# Minibinder changes against an archaeal THUMP domain-containing protein

Target sequence: MLKEWNVVVVAESGSEKQLLESLSEDGDFRRSGFRDVLVGLVPDISDFLEEAESGRYRGLSRVIPVEDTFFVSPDNLIDILKKKIERYIDEIEPGDTFAVRVERRGMKEDISSRVVEREVGGYLYDLIERIHSKKPKVDLKNPDKLIVIEIIGNRCGVGFITREMREKYSVIKVK

Starting binder: DDDDDDDAAGNGNGGNGDDESEEEEIRQQAKALDRHFRKFIGLVQDAIRNGPTPKSREQIRKSYNFVIQLAFILLELLQ

This is the structural model for those sequences.
Amino acid sequence: MLKEWNVVVVAESGSEKQLLESLSEDGDFRRSGFRDVLVGLVPDISDFLEEAESGRYRGLSRVIPVEDTFFVSPDNLIDILKKKIERYIDEIEPGDTFAVRVERRGMKEDISSRVVEREVGGYLYDLIERIHSKKPKVDLKNPDKLIVIEIIGNRCGVGFITREMREKYSVIKVK
Amino acid sequence: DDDDDDDAAGNGNGGNGDDESEEEEIRQQAKALDRHFRKFIGLVQDAIRNGPTPKSREQIRKSYNFVIQLAFILLELLQ
Repeated sequence: MLKEWNVVVVAESGSEKQLLESLSEDGDFRRSGFRDVLVGLVPDISDFLEEAESGRYRGLSRVIPVEDTFFVSPDNLIDILKKKIERYIDEIEPGDTFAVRVERRGMKEDISSRVVEREVGGYLYDLIERIHSKKPKVDLKNPDKLIVIEIIGNRCGVGFITREMREKYSVIKVK
Repeated sequence: DDDDDDDAAGNGNGGNGDDESEEEEIRQQAKALDRHFRKFIGLVQDAIRNGPTPKSREQIRKSYNFVIQLAFILLELLQ
């Protein structure tokens, strides 16, 4: 199982094998153990996003860049995530809107994406409020700053995706 | 409803689900390292033939750093 990845790639239905073969030319990509979901390590995420946006990788549905990956269990997930997202406080400026979005694959009876979003998002809200001395703004549909959390089995990745990145790269889609 | 498409592990192992051993991980990492090392060498050879440019130097640097990263991951797996 690939432990270190900086990108999650979702294939169009039926395209996983072809997509994996083409992606492997430009990074270290593996099947995640979940249908149509690949994880990968690429040398430069901006270069990868440019190539993906250009249509180079046939059968690609969406891309989620991440910056850090780590082992998780249901018992420690929320505590670990609270610590991991603290790096993003300085990236969320006064007046920015933000959101936390979780996509969970695996551990269906043990982990609720909605609970994780609420707990981690609430924690970040409280921290930002303390630092900026005013209530932060949340926009669940189109935030200025988006923290993504990708739970794939017992591995979890966190990333930070600005509105500018999402506008520049239409392949970046979160659920 | 916040529990989504965890439909099994379309892991493709077909019933012997533990063939993803440490040995298989090491084998796959070694294959990735070999592939990207060959890509790095190709970039260097192209620059020798055609004369290096700022663009080709940057491509070589990025490829080198990636090869080193893959090598460290392999070394970690061998512990």

The binder's two helices face a target patch around Ser24–Arg30 and Leu41–Asp47, while its acidic N-terminal loop reaches toward target Arg104–Arg114. All structures and outcomes here are computed, with nothing measured in the lab.

Every change is to the binder. Each mutant is built on and compared with the template, the best design so far, initially the starting binder.

## Gln28 to Lys, Lys39 to Leu, Lys62 to Phe

In helix 1, Gln28 grazes target Arg30 and Lys39 pairs with target Asp26. In helix 2, Lys62 forms salt bridges with target Asp44 and Asp47. These changes are predicted to hinder binding severely. No reliable pose emerges, plausibly because both acidic spots lose their positive partners.

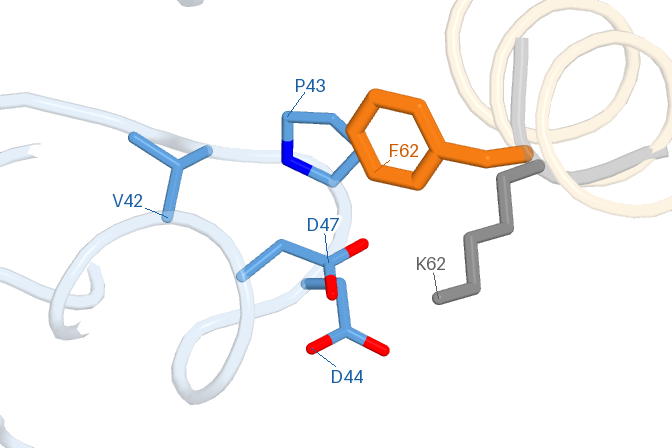
Lys62 to Phe, overlaid on the template's pose near target Asp44 and Asp47, with the old side chain gray, the new one orange and target residues blue. These views use one predicted model apiece and draw its polar contacts as dashes; only those that persist from model to model count as bonds in the text.

## Asp3 to Glu, Ala32 to Asn

Loop residue Asp3 rests against target Lys108, and Ala32 in helix 1 against target Asp28. Incorporating the pair sharply reduces predicted affinity. Glu3 only brushes target Arg114. Asn32 hydrogen-bonds to target Asp28, while binder His36 loses its bond to target Ser24. These small shifts do not explain so large a drop.

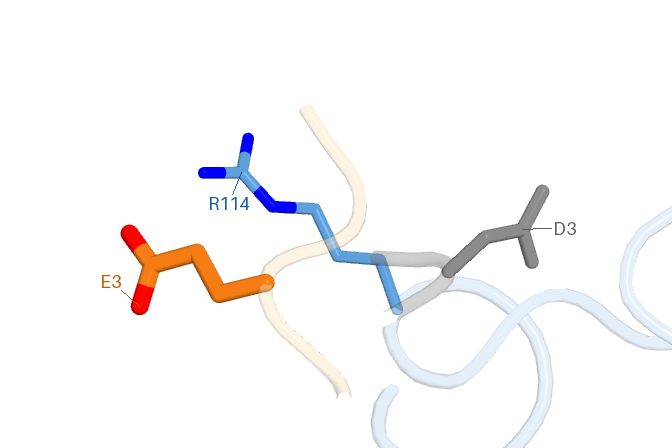
Asp3 to Glu near target Arg114, with the old binder overlaid on the new pose.

## Gln29 to Asn, His36 to Asn, Phe66 to Ile

In helix 1, Gln29 hydrogen-bonds to target Arg30, and His36 to the backbone of target Ser24 and Gly27. Phe66 in helix 2 covers target Gly27, Leu41, Val42 and Pro43. The computed verdict is strongly destabilizing for binding. The binder's placement becomes uncertain, perhaps because smaller side chains cannot span these contacts.

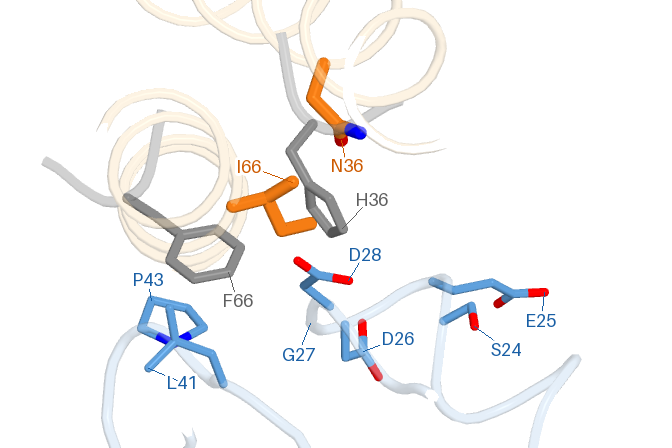
Phe66 to Ile and His36 to Asn, overlaid on the template's pose near target Ser24–Asp28, Leu41 and Pro43.

## Lys62 to Tyr, Phe66 to Asp

Lys62 serves the target's acidic pair, and Phe66 the nonpolar patch beside it. The expectation is that this mutant binds far more weakly. It has no dependable pose. Removing a positive charge and putting a carboxylate on a nonpolar surface could both contribute.

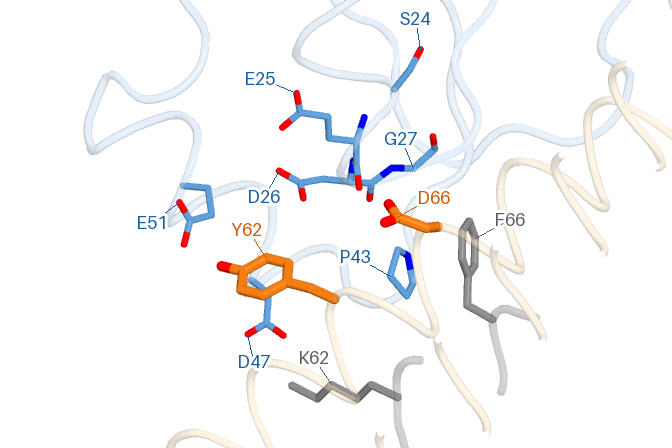
Phe66 to Asp and Lys62 to Tyr, overlaid on the template's pose near target Gly27, Pro43 and Asp47.

## Asp3 to Trp, Glu25 to Arg, Lys62 to His

Asp3 touches target Lys108, Glu25 in helix 1 skims target Met1–Lys3, and Lys62 bridges target Asp44 and Asp47. For this binder, the combination greatly hinders modelled binding. No convincing complex forms. Histidine, shorter and mostly uncharged, is probably a poor substitute for lysine, though the other changes may share the blame.

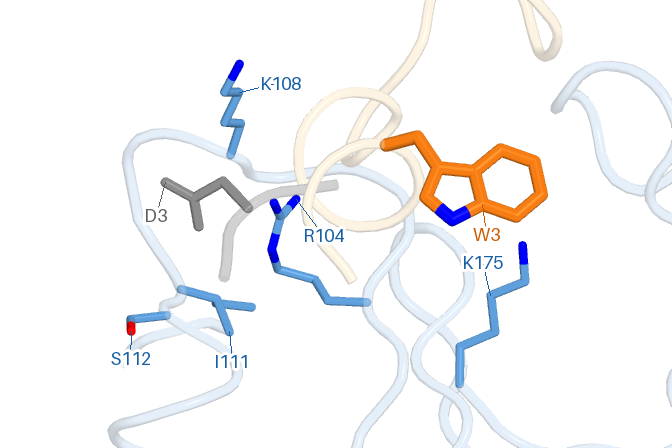
Asp3 to Trp, overlaid on the template's pose near target Arg104, Lys108 and Ser112.

## Glu25 to Phe, Gln29 to Glu

Glu25 makes only glancing contact with the target's N-terminus, and Gln29 hydrogen-bonds to target Arg30. Incorporating both is predicted to boost affinity, and this mutant becomes the template.

Phe25 lies against target Met1, Leu2 and Arg30, and its backbone hydrogen-bonds to that arginine. Binder Glu29 and Glu20 form salt bridges with the same arginine. Nonpolar burial and charge pairing likely outweigh Glu29's closeness to target Asp28 and binder Ala32's lost contact there. Neither change is tested alone.

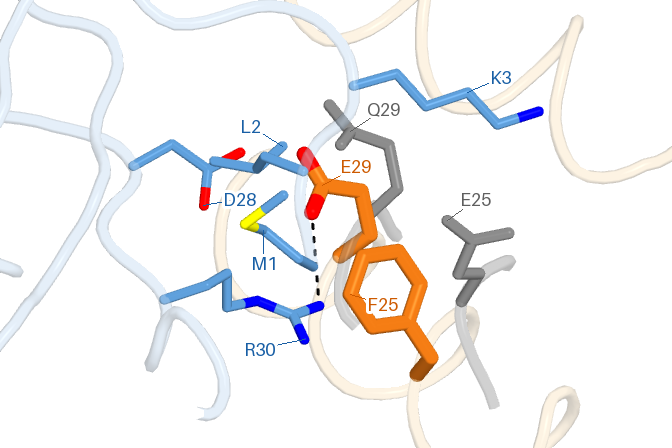
Glu25 to Phe and Gln29 to Glu beside target Met1, Leu2, Asp28 and Arg30.

## Gly10 to Val, Asn16 to Asp, His36 to Met

Loop residues Gly10 and Asn16 have no lasting target contact, while His36 lies over target Asp26 and Gly27 and bonds to the nearby backbone. The predicted verdict is stabilizing for binding, and all three changes enter the template.

Val10 nestles against target Gly33 and Arg35, with a backbone-to-backbone hydrogen bond to Gly33. Asp16 stays free. Met36 keeps histidine's packing without its hydrogen bonds, and binder Ala32 regains target Asp28. Anchoring the loop may offset the polar contacts that binder Asp6 and Lys39 lose, though the credit cannot be divided.

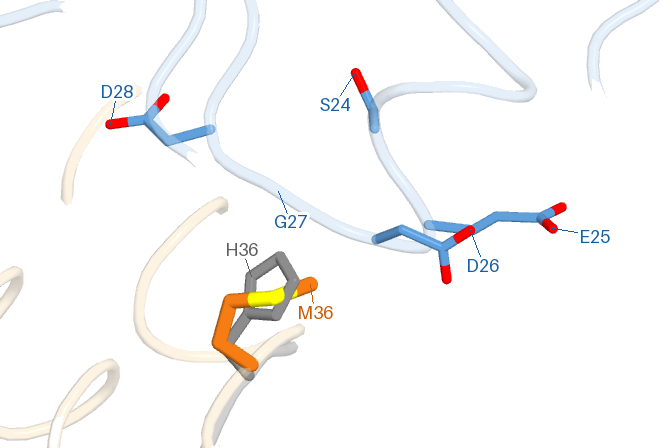
His36 to Met beside target Ser24–Asp28.

## Asp6 to Asn, Gln28 to Leu, Gln69 to Arg

Asp6 in the loop brushes target Arg105, Gln28 leans on target Arg30, and Gln69 in helix 2 grazes target Leu41. These changes are expected to leave binding about the same, so the template stays. Asn6 remains peripheral, Leu28 bonds to target Arg30 through its backbone, and Arg69 meets target Leu41 and pairs with target Glu4. That salt bridge may be too exposed to add much.

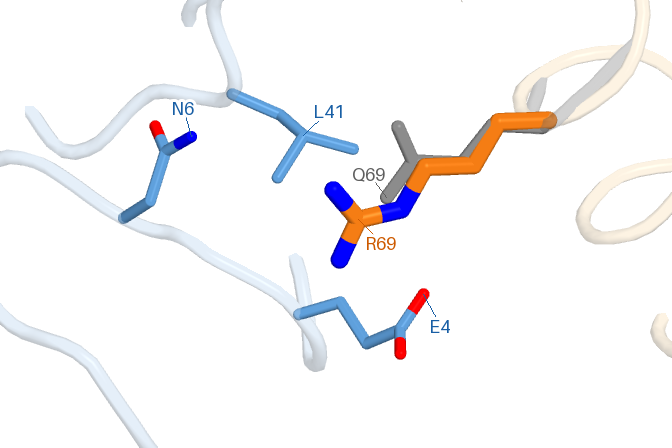
Gln69 to Arg beside target Glu4, Asn6 and Leu41.

## Asp5 to His, Glu20 to Asp, Glu29 to Ser

Loop residue Asp5 pairs with target Arg104, and Glu20 and Glu29 with target Arg30. For this binder, the set is predicted to be binding-neutral and is not kept. His5 and Asp20 lose contact, while Ser29 hydrogen-bonds to target Arg30. The salt bridges seem dispensable, although relieving repulsion from target Asp28 may compensate.

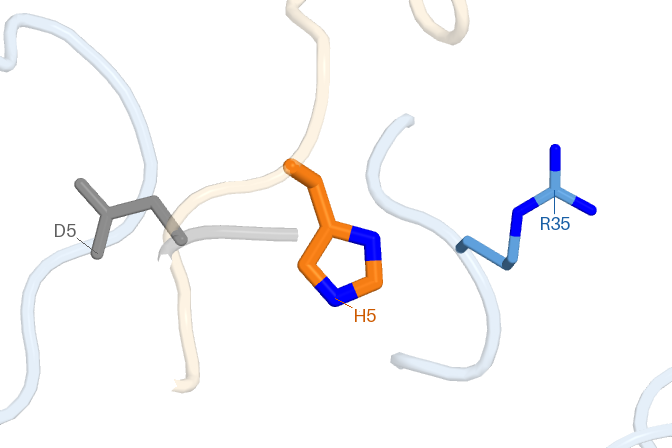
Asp5 to His near target Arg35, with the old binder overlaid on the new pose.

## Ala9 to Met, Met36 to His, Phe66 to Val

Ala9 in the loop touches target Phe34, while Met36 and Phe66 meet around target Gly27. Incorporating these changes cuts predicted affinity drastically. The pose is unresolved. Histidine at 36 is compatible with earlier templates, so suspicion falls on the lost aromatic ring or the bulkier Met9.

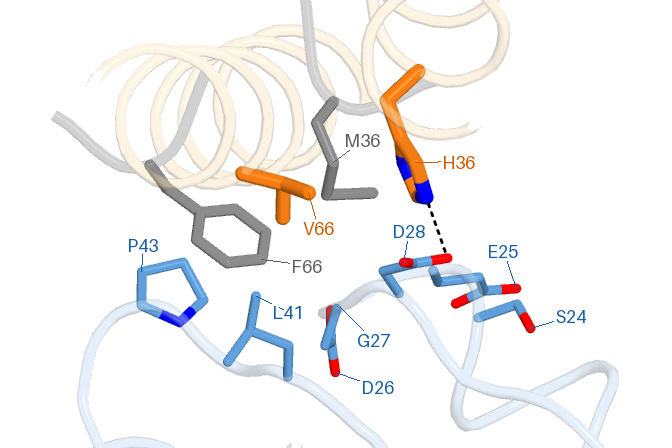
Phe66 to Val and Met36 to His, overlaid on the template's pose near target Ser24–Asp28, Leu41 and Pro43.

## Asp1 to Gln, Asp6 to Pro, Glu29 to Pro

Asp1 touches target Ser112, Asp6 skims target Arg105, and Glu29 pairs with target Arg30. The modelled verdict is heavily destabilizing for binding. The binder shifts, Gln1 and Pro6 make no stable contact, and Pro29 only grazes target Arg30. Binder Phe25 slips off target Leu2 and Arg30, suggesting that proline distorts helix 1.

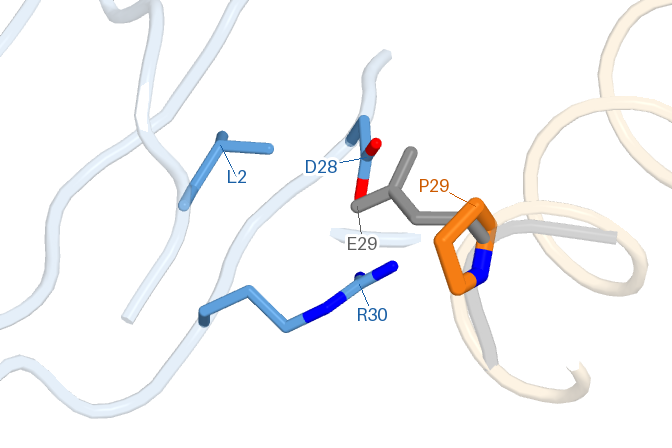
Glu29 to Pro beside target Leu2, Asp28 and Arg30.

## Asp1 to Glu, Asp7 to Glu, Glu20 to Asp

In the loop, Asp1 touches target Ser112, Asp7 brushes target Lys108, and Glu20 pairs with target Arg30. Binding is expected to be essentially unchanged, and the template stands. Glu1 and Asp20 are unengaged, Glu7 skims target Phe34 and Arg35, and binder Asp5 releases target Arg104. These flexible contacts probably contribute little.

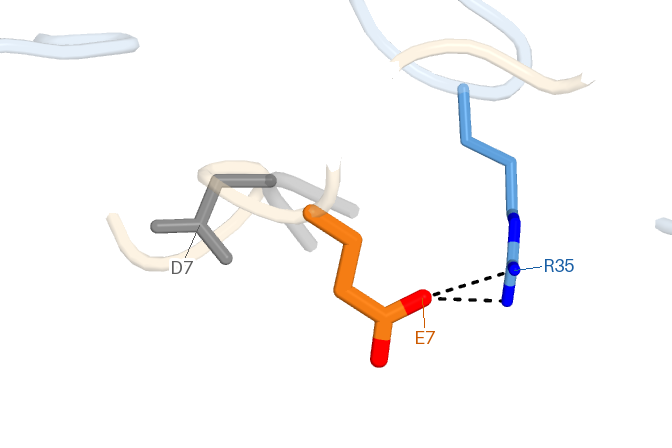
Asp7 to Glu near target Arg35, with the old binder overlaid on the new pose.

## Glu29 to Gln, Gln59 to Leu, Lys62 to Ile

Glu29 pairs with target Arg30. In helix 2, Gln59 grazes target Asp47 beside Lys62's salt bridges. The mutant is predicted to hinder binding badly. It finds no settled pose. Glutamine at 29 is tolerated in the starting binder, so nonpolar residues facing the target's acids are the likelier cause.

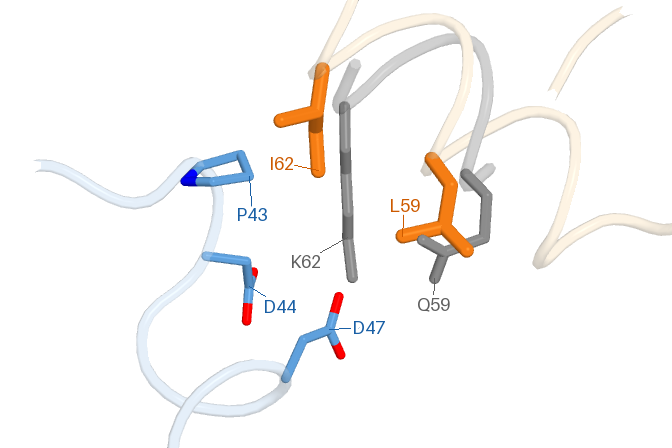
Lys62 to Ile and Gln59 to Leu, overlaid on the template's pose near target Pro43, Asp44 and Asp47.

## Glu29 to Ile, Gln59 to Glu, Lys62 to Gln

The same binder residues again start out facing target Arg30, Asp44 and Asp47. Incorporating this set lowers computed affinity steeply. The pose is again uncertain. Gln62 is polar but uncharged, and Glu59 may repel target Asp47, consistent with a need for positive charge here.

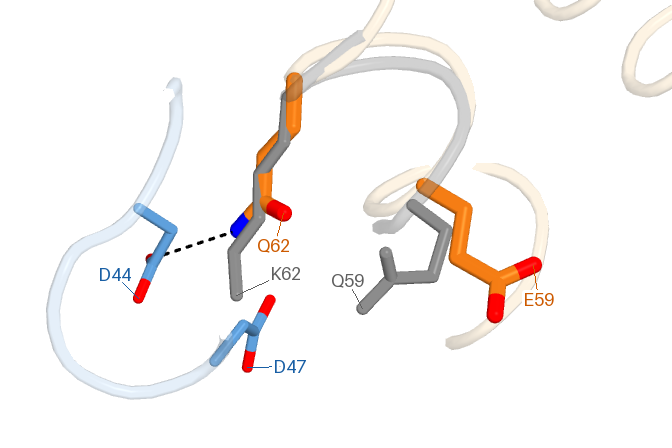
Lys62 to Gln and Gln59 to Glu beside target Asp44 and Asp47.

## Phe25 to Ile, Leu70 to Val

Phe25 covers target Met1, Leu2 and Arg30, and Leu70 in helix 2 touches target Asp28. The predicted verdict is destabilizing for binding, so the template is retained. Ile25 holds no persistent contact, and Val70 scarcely reaches target Asp28. Both smaller side chains probably leave gaps.

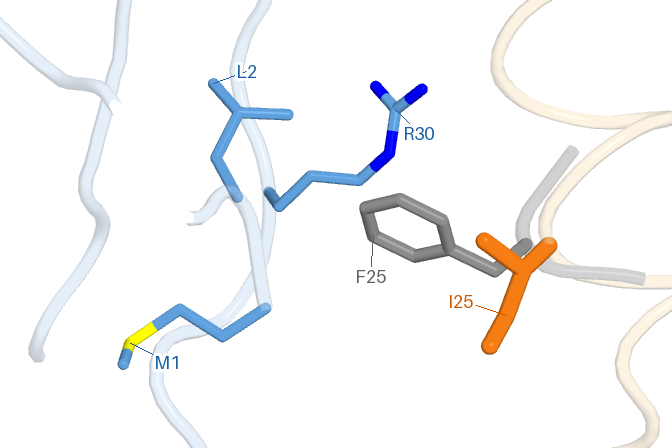
Phe25 to Ile beside target Met1, Leu2 and Arg30.

## What the target wants from a binder

The best design carries Gly10 to Val, Asn16 to Asp, Glu25 to Phe, Gln29 to Glu and His36 to Met. Its interface is modelled with confidence, and its predicted binding far exceeds the starting binder's.

Final binder: DDDDDDDAAVNGNGGDGDDESEEEFIRQEAKALDRMFRKFIGLVQDAIRNGPTPKSREQIRKSYNFVIQLAFILLELLQ

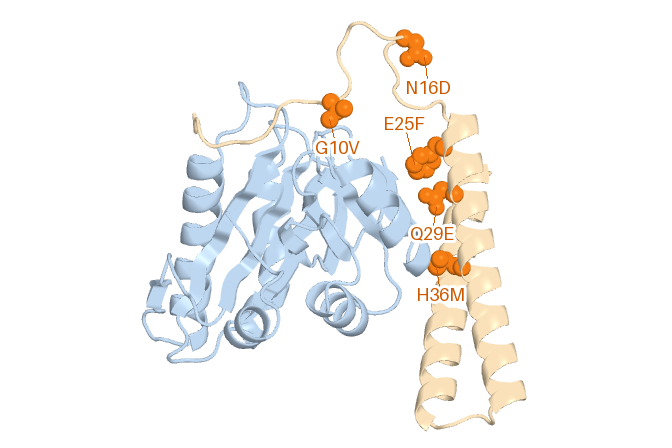
The final complex, with the target pale blue, the binder pale orange and side chains that differ from the start as orange spheres.

The predictions favor lysine at binder position 62, facing target Asp44 and Asp47, and phenylalanine at 66, over target Gly27 and Leu41–Pro43. Every mutant replacing either fares far worse, though always alongside other changes. They also favor an aromatic ring at 25 against target Met1, Leu2 and Arg30, and a polar or acidic partner for that arginine at 29.

Binder Val10, Ala32, Met36, Lys39 and Leu70 supply supporting contacts, while several of the loop's salt bridges appear optional. The predictions argue against removing the charge at 62, shrinking the side chains at 25 and 66, or putting proline in helix 1.